Scientist: The target is a ParB/Srx family N-terminal domain-containing protein from Streptomyces.

Target sequence: MLGIIPTATVLDMLTVDDDDTPDALYVRDVLDHKRRSEHYPHLLEEIRQDGLALPIMIRTYNGRPWLVDGHHRVAAAIDLGITSLVWSDLPVELEDRPHNPMMRGGWGPYRPAA

Starting minibinder: MKKKEKLSADEVFELLAENGGDAVKKVFSESKVESLYVPVFDEDGEPIRFRIRREGDKVTVKAFNRDGKLLDEVTVTFEKFLELLS

This is the structural model for those sequences.
């Protein structure tokens, strides 16, 4: 499923990305670390010129929404003043998508309230 | 699951319309985004990734299977693109 979501709503989602931010619960908690990555200035310029081509990935786990992929893109959206994001509940990268652990084992589709 | 080898133009637009066609139309009508990736599952549960690129009045839709093989490439006018997703 594909949709459009306010950037601010994504900030309040749970994050799967806590390897370098062990106290992080929410997407907002990891963004400063994502801004420090080597590739972030390149990503920011690419998005400034061309816009956001890649949807962020949102899935459901235990009845709660989680940002599964796209944390750098959320950081870039905030830095560029982009107030809404395109999301998908499927992986955007074409690696082994059926083998992605977020497609299995307690994870489900994202069903936003109307 | 049988890996898909080819899609028709009708199948491309049917899958897009069923899998967030309203969001796709809004993105290209209401923002400066000129390229968008749209992942879907087909009727057999196989993953397909669309790459939609708008260049002025032309919209090119490429469809890729899970291995990154191009299944189809369709170019239409932007007006026709909006019509086909409605």
């Amino acid at each position: 499923m594909l949709g459009i979501i306010p950037t601010a709503t994504v900030l309040d989602m749970l994050t799967v990305d806590d390897d370098d931010t062990p106290d992080a619960l929410y997407v907002r908690d990891v963004l400063d670390h994502k801004r420090r990555s080597e590739h972030y200035p390149h990503l920011l310029e690419e998005i400034r010129q061309d816009g956001l081509a890649l949807p962020i990935m949102i899935r459901t786990y235990n009845g709660r929404p989680w940002l599964v992929d796209g944390h750098h893109r959320v950081a870039a959206a905030i830095d560029l003043g982009i107030t809404s994001l395109v999301w998908s509940d499927l992986p955007v990268e074409l690696e082994d998508r059926p083998h992605n652990p977020m497609m299995r084992g307690g994870w489900g589709p994202y069903r936003p309230a109307a | 699951m049988k890996k898909k080898e080819k899609l028709s133009a009708d199948e491309v637009f049917e899958l897009l319309a069923e899998n967030g066609g309203d969001a796709v139309k809004k993105v290209f009508s209401e923002s400066k985004v000129e390229s968008l990736y749209v992942p879907v599952f087909d009727e057999d549960g196989e993953p397909i990734r669309f790459r939609i690129r708008r260049e002025g009045d032309k919209v090119t839709v490429k469809a890729f299977n899970r291995d990154g093989k191009l299944l189809d490439e369709v170019t239409v006018t932007f007006e026709k693109f909006l019509e086909l997703l409605s």

Every structure and binding effect we discuss is computed rather than measured.

The first trial is S35L/Y37L, in the binder's first strand. S35 grazes target L52 and A53, while Y37 lies against target A53, L54 and V92 and shares a backbone hydrogen bond with A53. Is this likely to hurt the interaction?

Colleague: Yes, predicted binding is weaker, so the start remains the working design. The variant cannot be placed reliably on the target. Losing the aromatic ring may matter, but either mutation could be responsible.

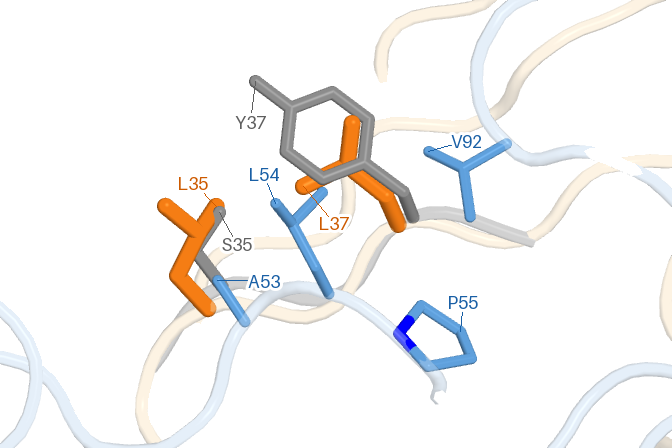
Y37L and S35L near target A53, L54, P55 and V92, with old side chains gray, new ones orange and target residues blue. Here and below, any dashes link polar atoms that lie close in one sampled model; the text follows the consensus of the predictions, so the two can differ.

Scientist: Binder L36 rests on target P55 and V86, and R49, in the second strand, brushes target V92. How does L36V/R49K alter recognition?

Colleague: Predicted recognition worsens, and neither mutation is kept. No dependable pose emerges, though the shorter valine might fall short of leucine's nonpolar partners.

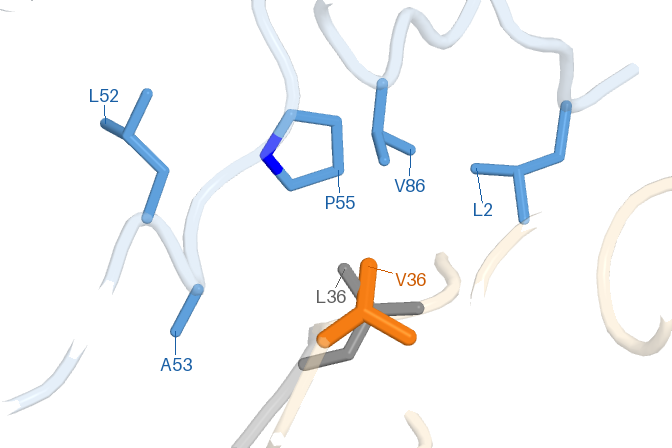
L36V among target L2, L52, A53, P55 and V86.

Scientist: A23, in the binder's second helix, sits against target L2, G3 and I4. Is A23V neutral for binding?

Colleague: No, it brings a large predicted gain and joins the working design. Valine meets the same residues, probably filling the space over this hydrophobic strand more fully. The backbones of binder V40 and I48 also gain hydrogen bonds to target R97.

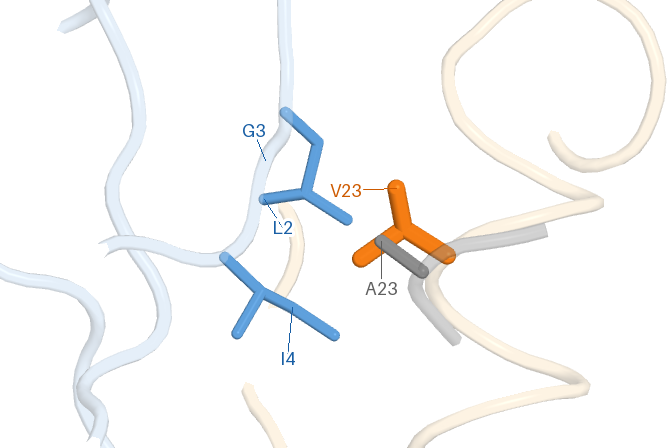
A23V beside target L2, G3 and I4.

Scientist: Binder V27 touches target I4, P39 nestles against target S88, L90, P91 and V92, and R49 now meets target L94. Would V27K/P39V/R49Y hurt?

Colleague: Yes, modelled binding falls sharply, with no credible pose, so we drop it. A charge beside target I4 or the loss of proline's close fit could explain that.

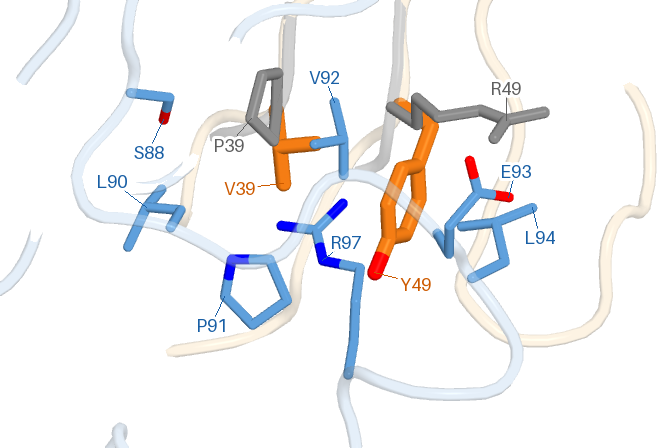
P39V and R49Y, overlaid on the earlier pose, near target S88, L90, P91, V92 and L94.

Scientist: Binder Y37 contacts target A53 and L54, V38 contacts target L2, and R49 contacts target L94. What does Y37L/V38M/R49F do to recognition?

Colleague: It is predicted to become far worse, and the binder's placement is uncertain. All the replacements are hydrophobic, which suggests that shape matters as well as greasiness.

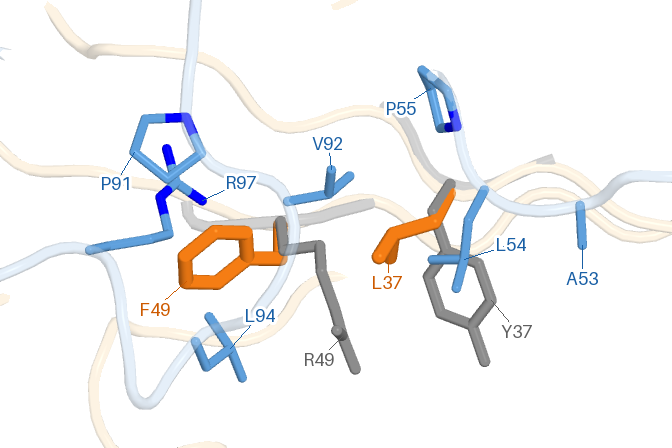
Y37L and R49F, overlaid on the earlier pose, near target A53, L54, V92 and L94.

Scientist: S35D/Y37E/P39A changes the binder strand where it runs past target L52 to L54, S88 and L90 to V92. Is that neutral?

Colleague: No, it is strongly detrimental in the prediction, leaving no trustworthy pose. Carboxylates are costly to bury against nonpolar residues, and alanine may cover less surface than proline.

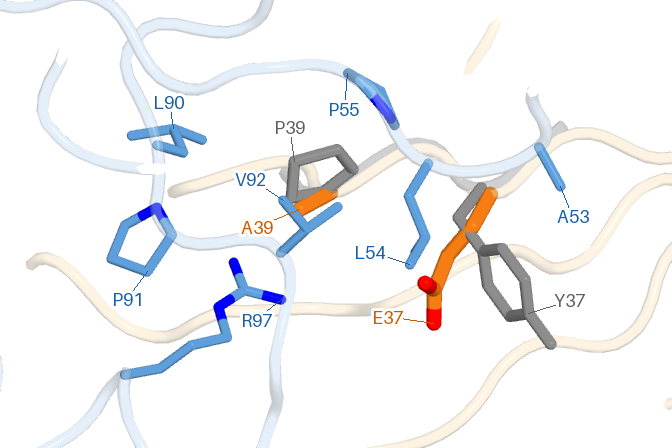
P39A and Y37E, overlaid on the earlier pose, near target A53, L54, L90, P91 and V92.

Scientist: In the binder's second strand, P47 leans on target R97, while loop residue G68 skims target L94. Is P47F/G68K likely to hurt?

Colleague: No, it is expected to help, and both mutations carry forward. F47 meets target L94, and K68 forms a salt bridge with target E93. Together these may outweigh losing the hydrogen bonds to target R97 and the contact between binder F41 and target M103.

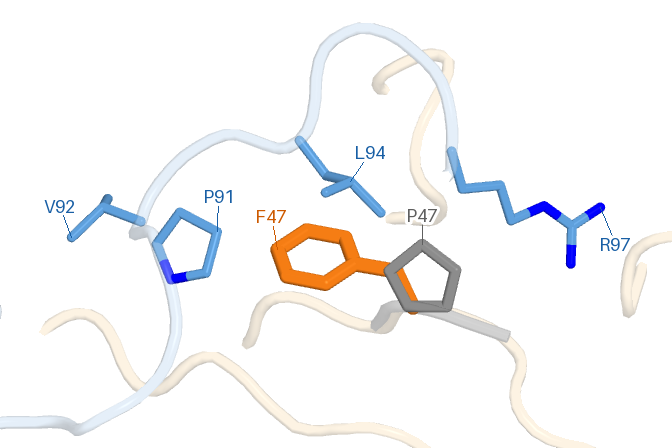
P47F near target P91, V92, L94 and R97.

Scientist: Binder F41 touches target L90, and R66 lies against target L94 while forming a salt bridge with D96. How does F41K/R66E affect recognition?

Colleague: Predicted recognition is about unchanged, so the working design stays. Both new residues make only glancing contact, and binder K68 loses its salt bridge. Rearrangement may compensate: binder L36 gains target P55, R49 gains target L94, and F47 moves from target L94 to M103.

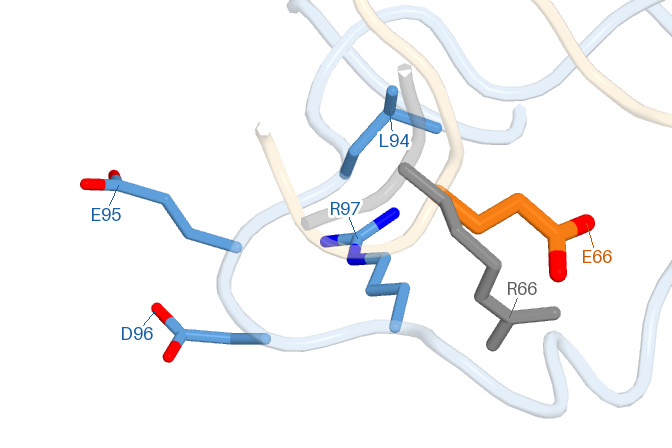
R66E near target L94, E95, D96 and R97.

Scientist: Binder V24 only just reaches target L2, as S35 does target L52 and A53. Is V24I/S35A neutral?

Colleague: Yes, essentially neutral in the prediction, and it is not kept. I24 sits more firmly against target L2 without evident benefit, and A35 stays at the fringe.

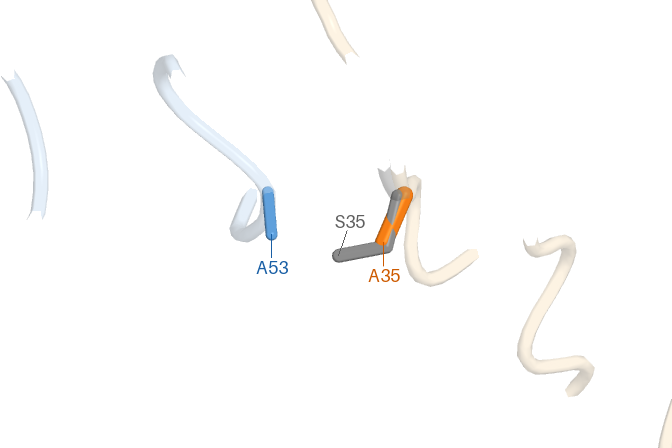
S35A beside target A53.

Scientist: Binder K32 brushes target D50, P39 fits against target S88 and L90 to V92, and F47 touches target L94. Would K32S/P39V/F47E harm the interaction?

Colleague: Yes, the predicted loss is large, and no reliable pose remains. Valine may fit poorly in proline's place, and glutamate puts a charge where a ring met leucine.

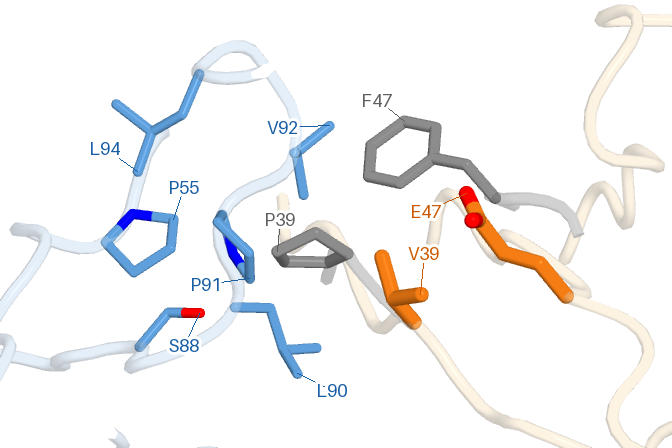
P39V and F47E near target S88, L90, P91, V92 and L94.

Scientist: How does S35A alone change recognition, given serine's faint contact with target L52 and A53?

Colleague: Computed recognition stays about the same, and we retain serine. Alanine makes the same light contacts, so the hydroxyl seems dispensable.

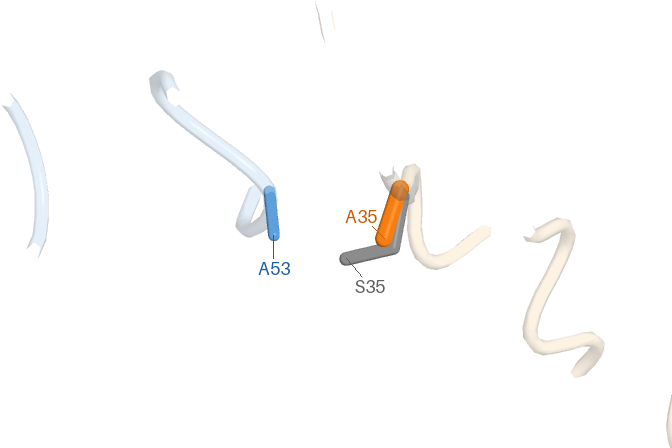
S35A next to target A53.

Scientist: Neither D42, in the binder's first strand, nor F78, in its third helix, touches the target consistently. Is D42A/F78V neutral?

Colleague: No, it is predicted to be detrimental. The replacements make no lasting contact either, so the interface doesn't explain it. An effect on the binder's own fold is possible.

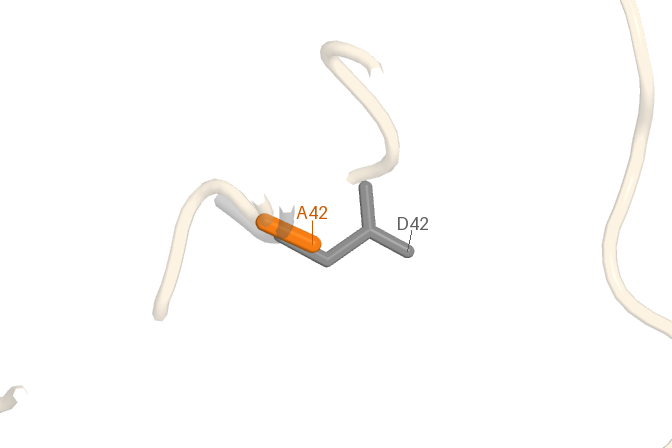
D42A, with no target residue close enough to draw.

Scientist: Binder loop residue E34 shares a backbone hydrogen bond with target D50, with their negative charges close together, and F41 rests on target L90. Is E34P/F41V likely to hurt?

Colleague: No, predicted binding holds roughly level, and the working design stands. P34 lies against target D50, and V41 still reaches target L90. Relief from repulsion may offset the lost hydrogen bond.

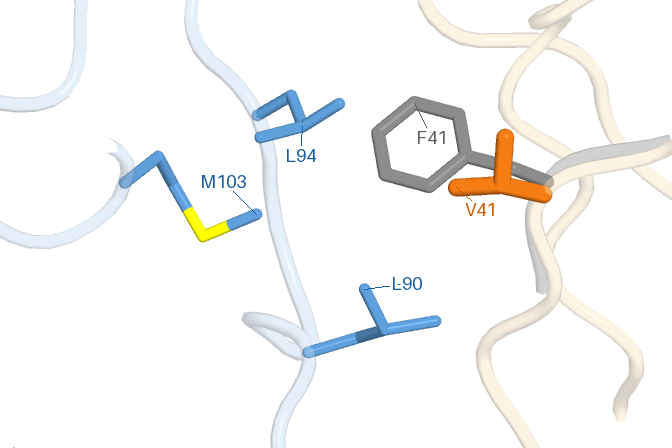
F41V near target L90, L94 and M103.

Scientist: Binder V23 covers target L2 to I4, K26 touches target I4, and P39 meets target S88 and L90 to V92. How does V23T/K26V/P39Y alter recognition?

Colleague: It worsens greatly in the model, with no convincing pose. Threonine brings a hydroxyl to a nonpolar patch, and tyrosine may be too large for proline's site.

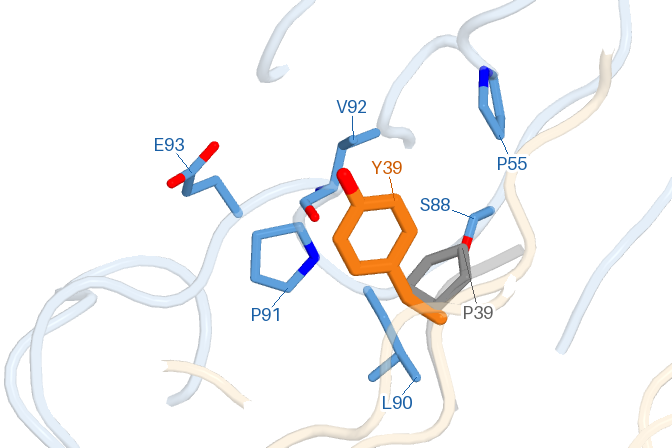
P39Y, overlaid on the earlier pose, near target S88, L90, P91 and V92.

Scientist: Binder V24 grazes target L2, S35 grazes target L52 and A53, and E46 has no stable target contact. Is V24M/S35Y/E46Q neutral?

Colleague: No, predicted binding declines. M24 now rests on target L2 and Y35 on target A53, so the contacts give no clear reason. Touching more need not mean fitting better.

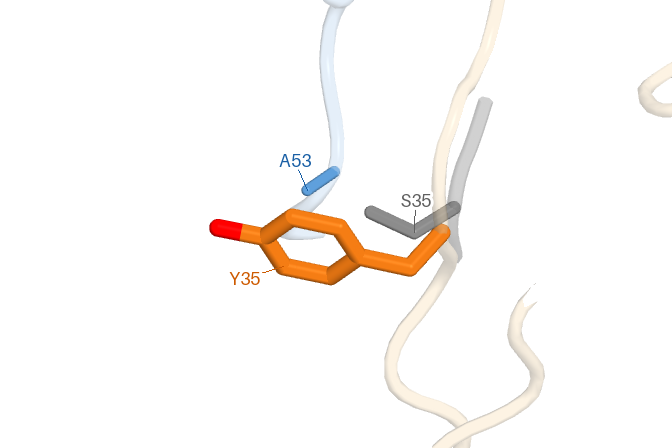
S35Y beside target A53.

Scientist: Would V23N/P39W hurt? It replaces the binder's valine over target L2 to I4 and its proline against target S88 and L90 to V92.

Colleague: Yes, expected binding is far weaker, and the pose is unresolved. Polar asparagine probably suits the hydrophobic strand poorly, while tryptophan may crowd the target loop.

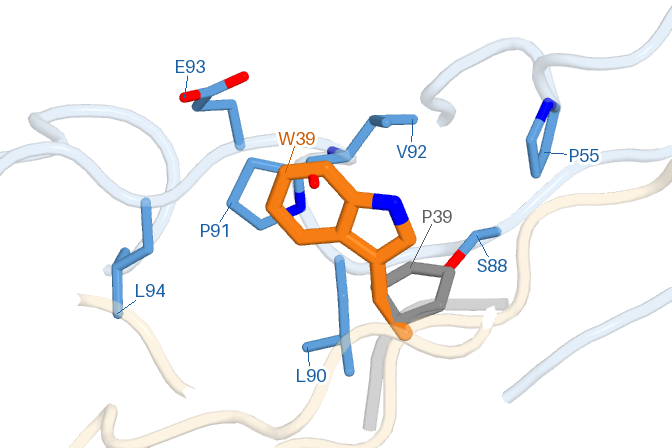
P39W, overlaid on the earlier pose, near target S88, L90, P91 and V92.

Scientist: Binder K26 contacts target I4, Y37 contacts target A53 and L54, and R66 contacts target L94 and pairs with D96. What does K26A/Y37A/R66E do to recognition?

Colleague: Predicted recognition worsens. A37 keeps the backbone hydrogen bond to target A53 but loses the packing, A26 hardly reaches target I4, E66 disengages, and binder K68 loses its salt bridge. R66E is tolerated alongside F41K, so the alanines seem the likelier cause.

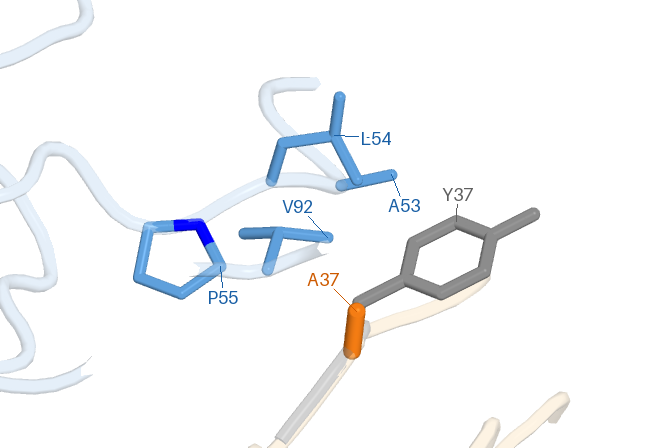
Y37A near target A53, L54, P55 and V92.

Scientist: Binder F41, F47 and R49 lie against target L90, L94 and V92, respectively. Is F41K/F47I/R49Y neutral?

Colleague: No, it is predicted to be beneficial and becomes the working design. K41 still meets target L90, I47 settles on target L90 and P91, and Y49 spans target V92 to L94. Binder F64 and K68 gain target L94, and L36 gains target P55. Broader coverage of the loop may outweigh losing K68's salt bridge to target E93 and Y37's packing against target A53, though no single mutation can take the credit.

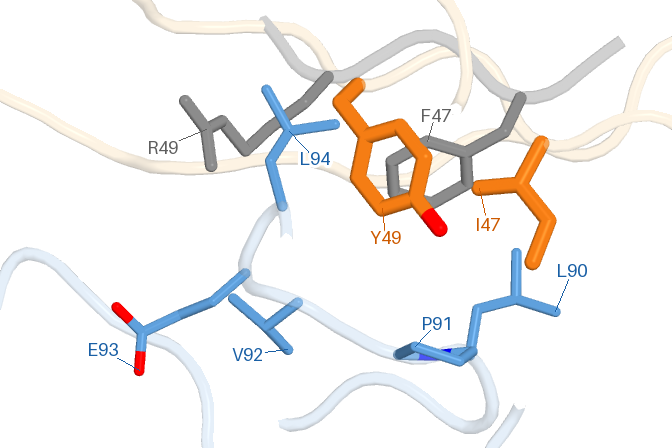
R49Y and F47I near target L90, P91, V92, E93 and L94.

Scientist: Which design ranks best overall?

Colleague: The one carrying A23V/F41K/P47I/R49Y/G68K, which has a confidently modelled interface and far better predicted binding than the start.

Its sequence: MKKKEKLSADEVFELLAENGGDVVKKVFSESKVESLYVPVKDEDGEIIYFRIRREGDKVTVKAFNRDKKLLDEVTVTFEKFLELLS

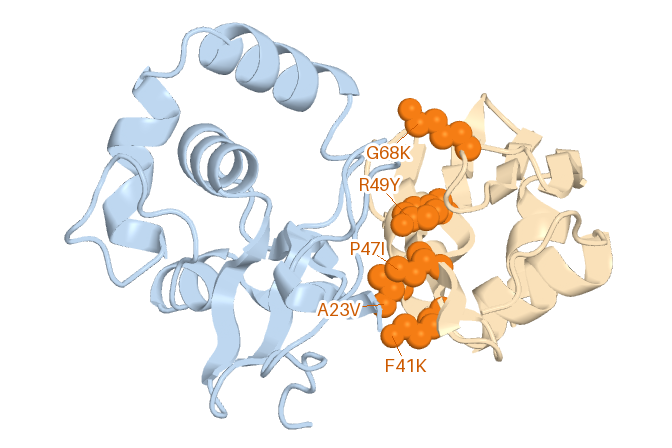
The final complex, with the target pale blue, the binder pale orange and side chains that differ from the start as orange spheres.

Scientist: What does this target want from a binder?

Colleague: The predictions favor closely fitted nonpolar surfaces. Over target L2, G3 and I4, they prefer valine to alanine at binder position 23, the only gain isolated to one mutation, with K26 and V38 alongside. In the binder's first strand, they favor L36 against target P55 and V86, aromatic Y37 against target L54 with its backbone bonded to A53, and compact P39 against target S88 and L90 to V92. Along target L90 to L94, they favor branched I47 and aromatic Y49 together, supported by binder F64 and K68, which ends up paired with target D96.

Binder position 41 accepts phenylalanine, valine or lysine in the combinations tried, and position 35 accepts small serine or alanine. The predictions disfavor polar residues at 23, shortening L36, replacing Y37 or P39, and trimming D42 and F78, although each of those warnings rests on mutations made in combination.